# Substitutions in a nanobody against signal recognition particle 19 kDa protein

Target, the signal recognition particle 19 kDa protein from Nitrososphaerota (possibly one domain of it): MLKTRSRDYKVIWPVYFERRVSRGGGRRVPSKLALDNVTVDRIVKACRELGLEYEVFEGAYPSMWWRRTGYVVVKADGVKKEELIRRIASAMKKR

Starting nanobody, numbered sequentially along the chain: QVQLQESGGGLVQAGGSLRLSCAASGNILFGLPMGWYRQAPGKEREFVAAIIGDVLEDYADSVKGRFTISRDNAKNTVYLQMNSLKPEDTAVYYCASFMPKYWGQGTQVTVSS

Computed backbone of the complex, before any changes:
């Protein structure tokens, strides 16, 4: 039987990682983990390195409707969203 | 295994409305990311709408404000309410699940002018 719950799926936006975006504007990592020019492709590469199930969608962050960056939905049961975001940021920084 | 079956397609005049249903059978539980896609003849399949848990409903720009995706978890069914239909909405509409990915067989929507 397939086990699924809505809380097992986390929406991950590129804006969460953008150094030039304030916390109020949507950034969710500290400046130390922030990056420039985050794309869905970079998030996908991090998900692959971390062994995470994911799917990519086209869309705009709600407060930035004019900027359709897309987003990644990650299956992460048992992992808090903030921890997932930190793991993804760390994986993207390893270069 | 999961099977997705669309229904509710048909012929409608421009300005009209249709409600598509996507019934899931098998062992799928509510909460999966779900979406609607469409493909017109000679065109690539394109995104229409997605529903991600209780946190996001997402729409293509061409349908925003006219289409609404929703879910009834008790019936294991996803809906697409299509209002103010235009001839350019004519397509085969497909329901999809994600993680795991399954596709429905499609239902034809034809909007006449």
């Amino acid at each position: 039987m397939l086990k699924t719950r809505s809380r097992d799926y986390k929406v991950i936006w590129p804006v969460y990682f953008e150094r030039r975006v304030s916390r109020g504007g949507g950034r969710r990592v500290p400046s130390k983990l922030a990056l420039d020019n985050v794309t869905v492709d970079r998030i996908v590469k991090a998900c692959r390195e971390l062994g995470l199930e994911y799917e990519v969608f086209e869309g705009a962050y709600p407060s930035m409707w004019w900027r359709r960056t897309g987003y990644v939905v990650v299956k992460a049961d048992g992992v808090k969203k903030e921890e997932l975001i930190r793991r993804i940021a760390s994986a993207m920084k390893k270069r | 295994q999961v099977q997705l079956q669309e229904s509710g397609g048909g012929l409608v005049q421009a300005g009209g409305s249709l409600r598509l249903s996507c019934a899931a059978s098998g062992n799928i539980l509510f909460g999966l990311p779900m979406g609607w896609y469409r493909q017109a003849p000679g065109k690539e399949r394109e995104f229409v709408a997605a529903i991600i848990g209780d946190v996001l409903e997402d729409y293509a720009d061409s349908v925003k404000g006219r289409f609404t995706i929703s879910r009834d978890n008790a019936k294991n069914t996803v809906y697409l309410q299509m209002n103010s239909l235009k001839p350019e909405d004519t397509a085969v509409y497909y329901c999809a699940s994600f993680m795991p990915k399954y596709w429905g067989q499609g239902t034809q929507v034809t909007v006449s002018s």

All structures and binding outcomes here are computed, resting on a model's score for each predicted interface rather than on laboratory measurement.

## Step 1: Asp58 to Trp and Met99 to Arg

Changing the nanobody's Asp58 to Trp and Met99 to Arg gave a design far inferior by the score, and no reliable complex was predicted. Asp58, in CDR2, had hydrogen-bonded to target Tyr71. Met99, in CDR3, had made a backbone hydrogen bond to target Tyr9 and lain against Tyr9, Glu53, Tyr54 and Val73. Either larger replacement may have crowded its site. The starting design was kept.

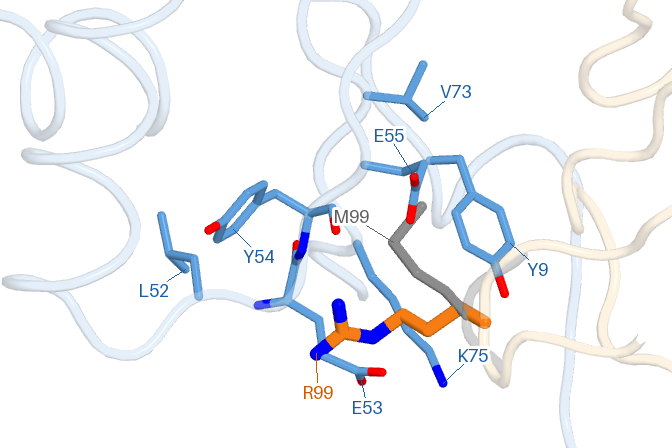
Met99 to Arg, overlaid on the earlier pose near target Tyr9, Glu53, Tyr54 and Val73, with the old side chain gray, the new one orange and the target blue. Throughout, dashed lines are the polar contacts of just the one model drawn; some don't hold up in repeat predictions, and the text doesn't count them.

## Step 2: Leu29 to Phe and Lys101 to Asp

With Leu29 to Phe and Lys101 to Asp, the nanobody was far inferior to the start by the score and had no dependable placement. Leu29, in CDR1, had formed a backbone hydrogen bond to target Thr4, and Lys101, in CDR3, a salt bridge with target Glu55. Aspartate would probably repel that glutamate, although the phenylalanine may share the blame.

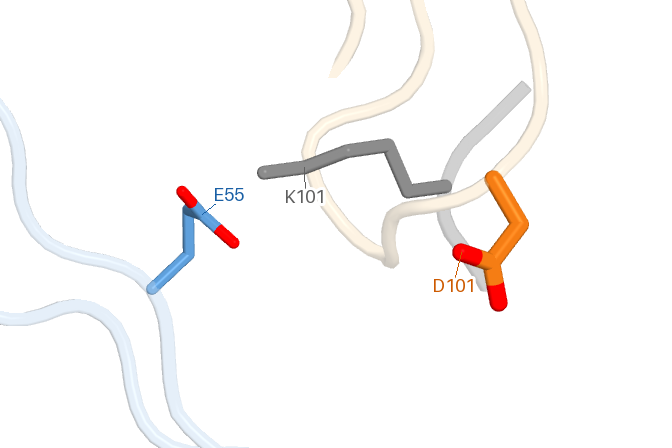
Lys101 to Asp, overlaid on the earlier pose beside target Glu55.

## Step 3: Asn27 to Asp and Leu32 to Thr

The CDR1 substitutions Asn27 to Asp and Leu32 to Thr proved inferior by the score. Asn27 had rested on target Met1, whereas aspartate found no lasting partner. Leu32 had covered target Thr4 and Tyr9, but the shorter, more polar threonine only grazed Tyr9.

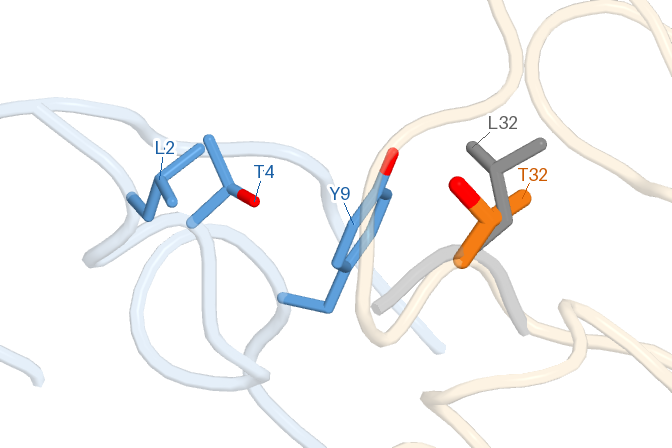
Leu32 to Thr, with target Leu2, Thr4 and Tyr9.

## Step 4: Asn27 to Met and Phe98 to Tyr

Asn27 to Met with Phe98 to Tyr was much inferior by the score. Methionine lost the contact with target Met1. In CDR3, tyrosine still lay against target Glu55 and Phe57, but the nanobody shifted: its Phe30 took over from Leu32 at target Thr4, and the Lys101 salt bridge broke. The added hydroxyl may have disturbed the fit.

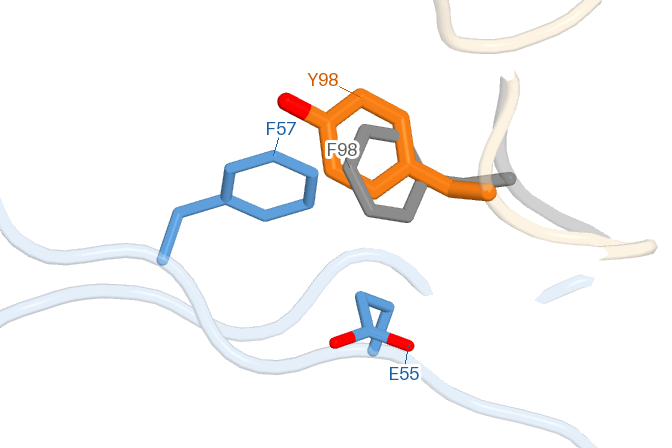
Phe98 to Tyr, with target Glu55 and Phe57.

## Step 5: Gly31 to Met and Phe98 to Lys

The score rated Gly31 to Met plus Phe98 to Lys far inferior, and the model could not place the variant with confidence. Gly31, in CDR1, had only skimmed target Arg5, Ser6 and Tyr9. Lysine at 98 offered a charge complementary to target Glu55 but gave up the ring that met target Phe57, plausibly a poor exchange.

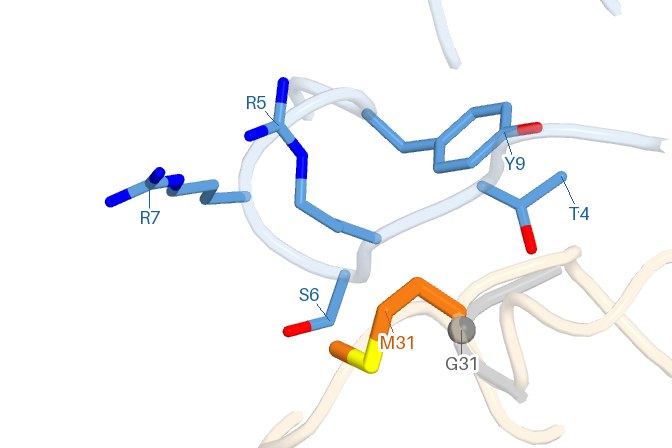
Gly31 to Met, overlaid on the earlier pose near target Arg5, Ser6 and Tyr9.

## Step 6: Asp58 to Met and Met99 to Phe

Combining Asp58 to Met with Met99 to Phe produced a far inferior design by the score, without a trustworthy pose. Methionine is a poor replacement for aspartate's hydrogen bond to target Tyr71. At 99, a rigid ring may not follow the surface around target Tyr9 and Val73 as methionine did.

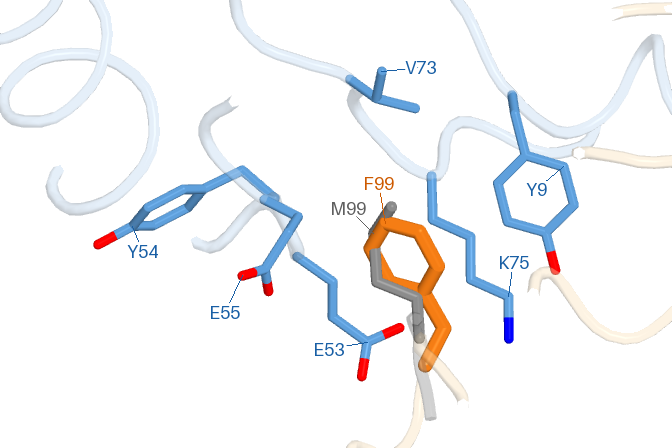
Met99 to Phe, with target Tyr9, Glu53, Tyr54 and Val73.

## Step 7: Pro33 to Lys and Asp54 to Ser

Pro33 to Lys and Asp54 to Ser together were far inferior by the score, leaving the complex uncertain. Asp54, in CDR2, had been marginal to the interface, near target Ser6. Pro33, in CDR1, had sat against target Tyr9. Proline both presents a compact nonpolar ring and restrains the backbone, so its loss seems the likelier cause.

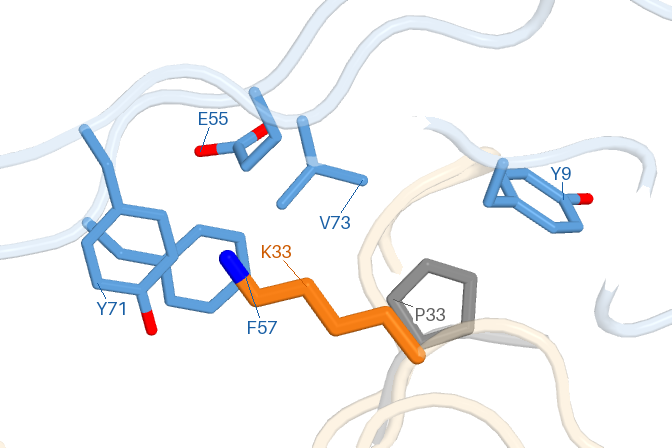
Pro33 to Lys, overlaid on the earlier pose near target Tyr9, Phe57 and Val73.

## Step 8: Phe30 to Gly and Leu32 to Tyr

After Phe30 to Gly and Leu32 to Tyr, the design was inferior by the score. Position 30 stayed in faint contact with target Thr4 and Arg5, while Tyr32 kept target Thr4 but left Tyr9. Nanobody Asp54 gained a hydrogen bond to target Ser6. Against that, Ile52 left target Val11 and Met99 lost its backbone bond to Tyr9, suggesting disruption beyond CDR1.

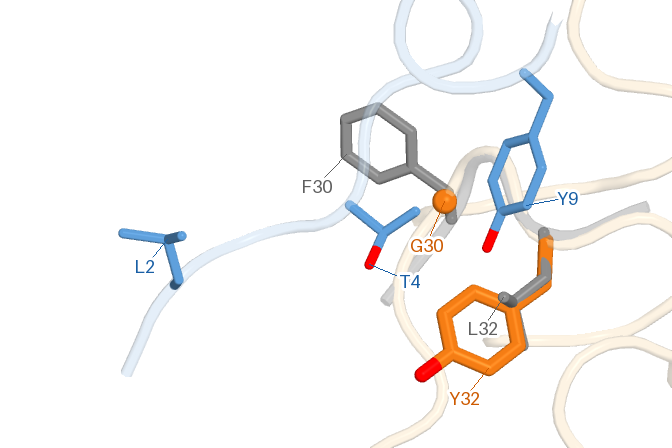
Leu32 to Tyr and Phe30 to Gly, with target Leu2, Thr4 and Tyr9.

## Step 9: Phe30 to Tyr and Phe98 to Leu

Phe30 to Tyr paired with Phe98 to Leu was greatly inferior by the score. Tyr30 merely brushed target Arg5 and Ser6. Leu98 retained target Phe57 but not Glu55, and the nanobody also lost its Ala50 contact with Phe57 and its Lys101 salt bridge. Phenylalanine's shape may help hold these neighboring contacts in register.

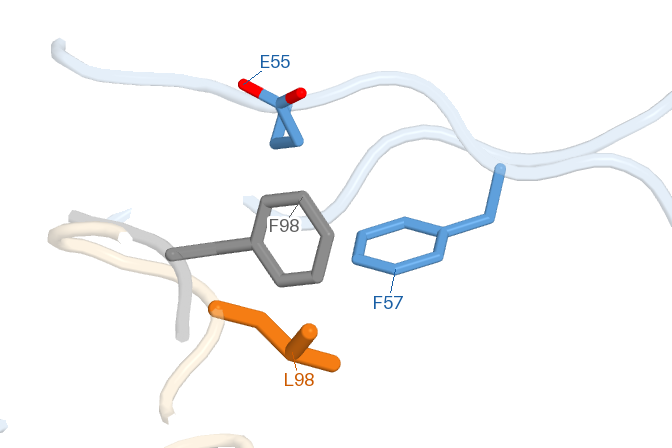
Phe98 to Leu, with target Glu55 and Phe57.

## Step 10: Leu29 to Trp and Leu32 to Ile

By the score, Leu29 to Trp with Leu32 to Ile was far inferior, so the start remained the best design so far. Trp29 lost the backbone bond to target Thr4 and made no persistent contact. Ile32, like threonine before it, scarcely reached target Tyr9, perhaps because both branch close to the backbone.

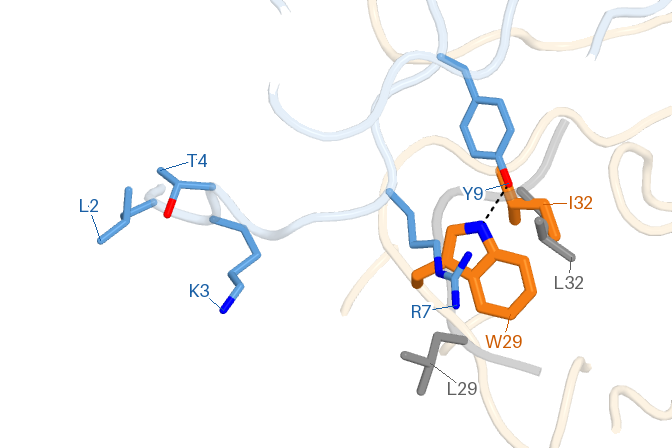
Leu29 to Trp and Leu32 to Ile, with target Lys3, Thr4, Arg7 and Tyr9.

## Step 11: Leu29 to Asn and Asp58 to Thr

Leu29 to Asn with Asp58 to Thr was superior by the score and became the best design so far. Asn29 traded the bond to target Thr4 for a hydrogen bond to Tyr9 and contact with Arg7. Thr58 preserved the hydrogen bond to target Tyr71, added one to the backbone of target Glu58, and fitted against target Gly59 and Tyr71. A small, neutral hydroxyl side chain may suit this spot because it can donate a hydrogen bond, as aspartate normally cannot.

Elsewhere, nanobody Phe47 met target Glu58, the Tyr59 backbone bonded to target Arg68, and Met99 reached target Lys75, although Leu32 drew back from target Thr4 and Tyr9. Neither substitution could be credited separately.

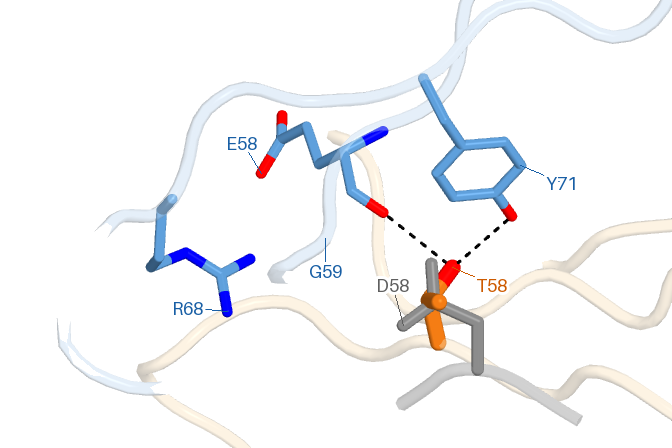
Asp58 to Thr, with target Glu58, Gly59, Arg68 and Tyr71.

## Step 12: Phe30 to Leu and Leu32 to Met

Adding Phe30 to Leu and Leu32 to Met gave a design superior by the score to that of step 11, and both were carried forward. Phe30 had by then been resting on target Lys3, whereas Leu30 settled against Thr4 and Arg5. Met32 restored close contact with target Tyr9, plausibly because its unbranched chain could adapt to the ring. Nanobody Asn29 also closed against Tyr9, while Met99 released target Lys75.

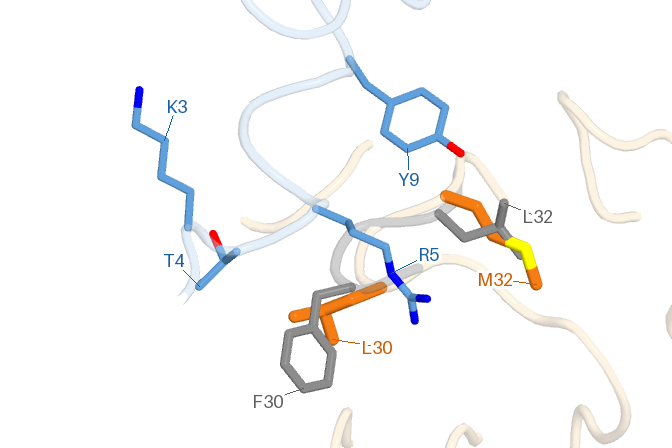
Phe30 to Leu and Leu32 to Met, with target Lys3, Thr4, Arg5 and Tyr9.

## Step 13: Pro33 to Ala and Leu56 to Ile

Pro33 to Ala with Leu56 to Ile was far inferior by the score to the best design so far, and no credible pose emerged. Pro33 had spanned target Tyr9 and Phe57, and Leu56, in CDR2, had covered target Val11, Trp13 and Tyr71. Both replacements were nonpolar, so shape or loop rigidity probably mattered.

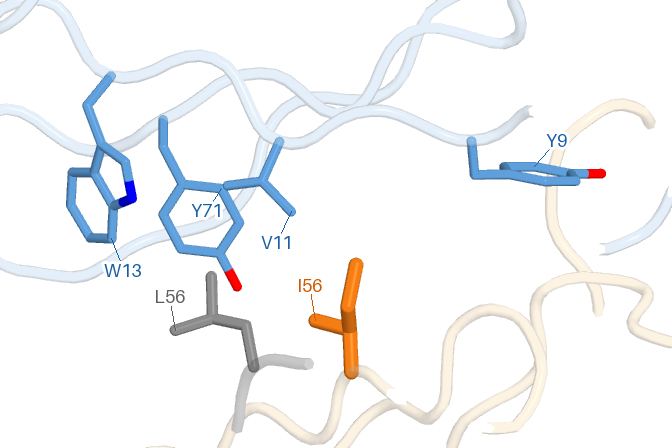
Leu56 to Ile, with target Val11, Trp13 and Tyr71.

## Step 14: Pro33 to Ser and Ile52 to Met

A far inferior score followed Pro33 to Ser and Ile52 to Met, with the nanobody's position unresolved. Ile52, in CDR2, had nestled among target Val11, Phe57, Tyr71 and Val73. Methionine may fit that hydrophobic patch less well, but losing proline's ring beside target Tyr9 could also explain the result.

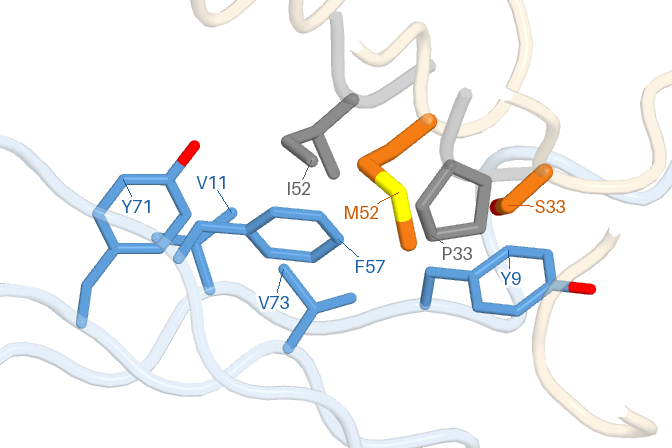
Ile52 to Met and Pro33 to Ser, with target Tyr9, Val11, Phe57, Tyr71 and Val73.

## Step 15: Met32 to Trp and Pro33 to Trp

The substitutions Met32 to Trp and Pro33 to Trp were far inferior by the score and yielded no convincing complex. Both original residues had lain against target Tyr9, and Pro33 also against Phe57. Adjacent indole rings were probably too bulky for that space.

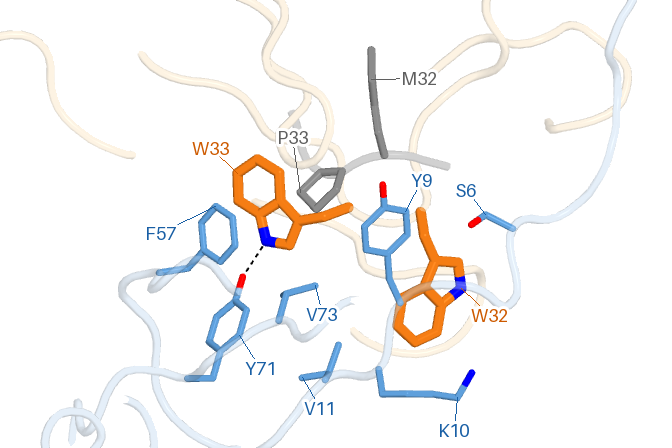
Pro33 to Trp and Met32 to Trp, with target Tyr9, Val11 and Phe57.

## Step 16: Ile52 to Ala and Tyr59 to Arg

In CDR2, Ile52 to Ala with Tyr59 to Arg came out inferior by the score. Alanine lost target Phe57 and hardly reached Val11, Tyr71 and Val73, presumably leaving the patch underfilled. Arg59 lost the backbone bond to target Arg68, which it may have repelled. Nanobody Pro33 gained contact with target Val73, but the Lys101 salt bridge disappeared.

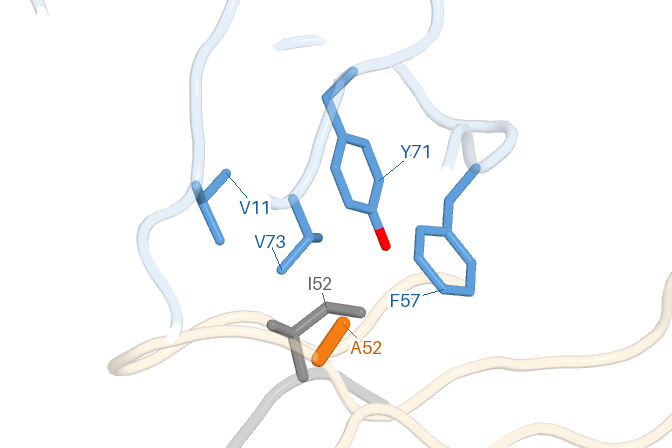
Ile52 to Ala, with target Val11, Phe57, Tyr71 and Val73.

## Step 17: Ile28 to Leu and Pro33 to Arg

Ile28 to Leu alongside Pro33 to Arg was far inferior by the score, and the predicted arrangement was unreliable. Ile28, in CDR1, had made no consistent target contact. Suspicion therefore fell on the long, charged arginine, which replaced proline against target Tyr9 and Phe57.

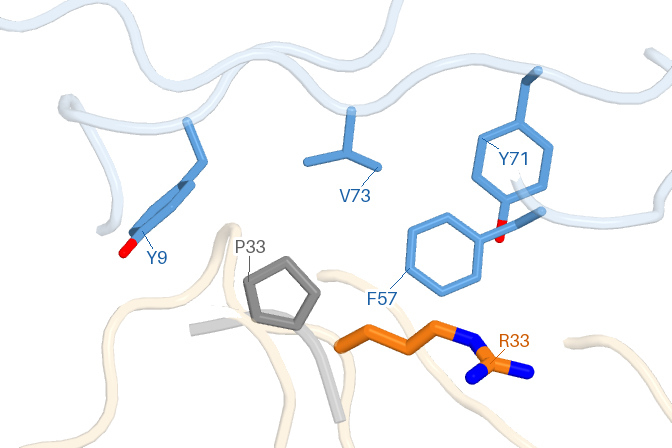
Pro33 to Arg, with target Tyr9, Phe57, Tyr71 and Val73.

## Step 18: Asn29 to Phe and Leu56 to Gly

The score placed Asn29 to Phe with Leu56 to Gly as far inferior. Phe29 lay against target Arg5 and Tyr9 but lacked asparagine's hydrogen bond, and glycine vacated target Val11, Trp13 and Tyr71. Nanobody Thr58 gained target Phe57, yet Met32, Pro33 and Phe47 parted from target Tyr9, Phe57 and Glu58, respectively.

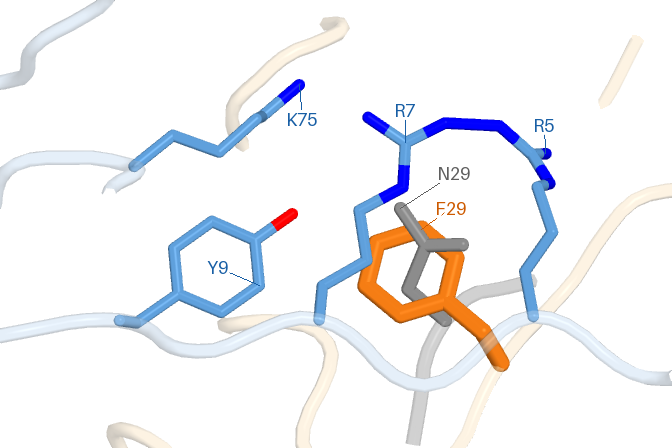
Asn29 to Phe, with target Arg5, Arg7 and Tyr9.

## Step 19: Gly31 to Asn and Leu56 to Arg

With Gly31 to Asn and Leu56 to Arg, the result was inferior by the score. Asn31 made firmer contact with target Ser6 than glycine had. Arg56 lost target Tyr71 and only skirted Val11, Trp13 and Pro62, suggesting that a charged chain served this nonpolar surface poorly.

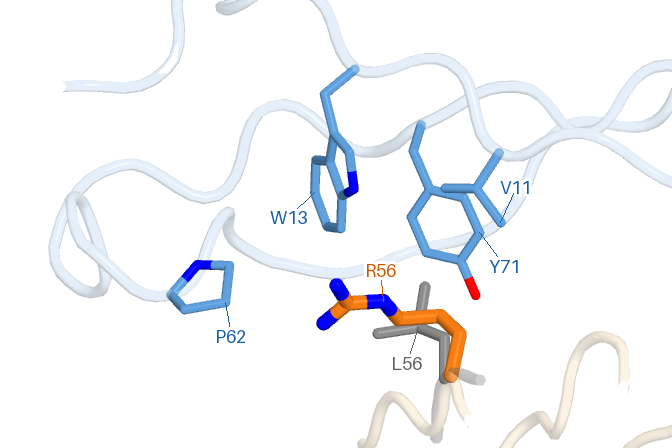
Leu56 to Arg, with target Val11, Trp13, Pro62 and Tyr71.

## The final design

The best design overall came from step 12 and carried Leu29 to Asn, Phe30 to Leu, Leu32 to Met and Asp58 to Thr. It was superior to the start by the score, with a confidently predicted interface.

Final sequence: QVQLQESGGGLVQAGGSLRLSCAASGNINLGMPMGWYRQAPGKEREFVAAIIGDVLETYADSVKGRFTISRDNAKNTVYLQMNSLKPEDTAVYYCASFMPKYWGQGTQVTVSS

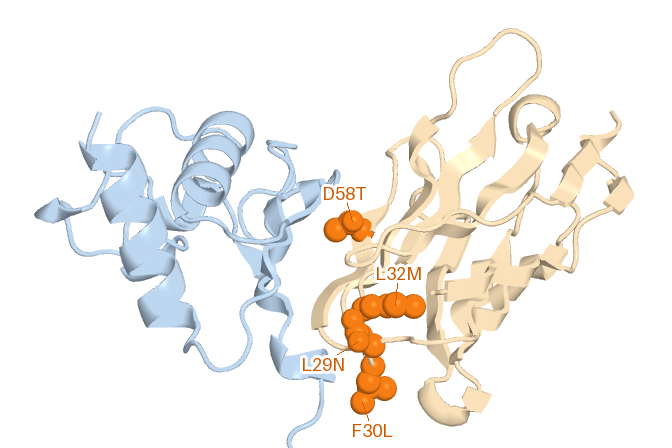
The final complex, with the target pale blue, the nanobody pale orange and side chains differing from the start as orange spheres.

## What the target wants from a binder

Because substitutions came in pairs, preferences at single positions remain inferences. The predictions favor close-fitting nonpolar side chains on the target's strands: nanobody Ile52 and Leu56 over Val11 and Tyr71, Pro33 against Tyr9 and Phe57, Phe98 against Glu55 and Phe57, and Met99 against Tyr9 and Val73. Every variant altering one of these nanobody positions was inferior, even with conservative replacements.

Around that core, the predictions favor small, neutral hydrogen-bonding residues, with nanobody Asn29 addressing target Tyr9 and Thr58 addressing target Tyr71 and the Glu58 backbone. Aliphatic residues appear to suit nanobody positions 30 and 32, with leucine at target Thr4 and Arg5 and methionine at Tyr9. Complementary charges complete the modelled interface, nanobody Lys101 pairing with target Glu55 and framework Asp61 with target Arg68, although framework Lys64 also lies near that arginine.

The predictions discourage replacing Pro33, putting aromatic rings at 29 or 32, enlarging 58, shrinking 52 or 56, adding charge to the nonpolar core, and reversing the charge at 101.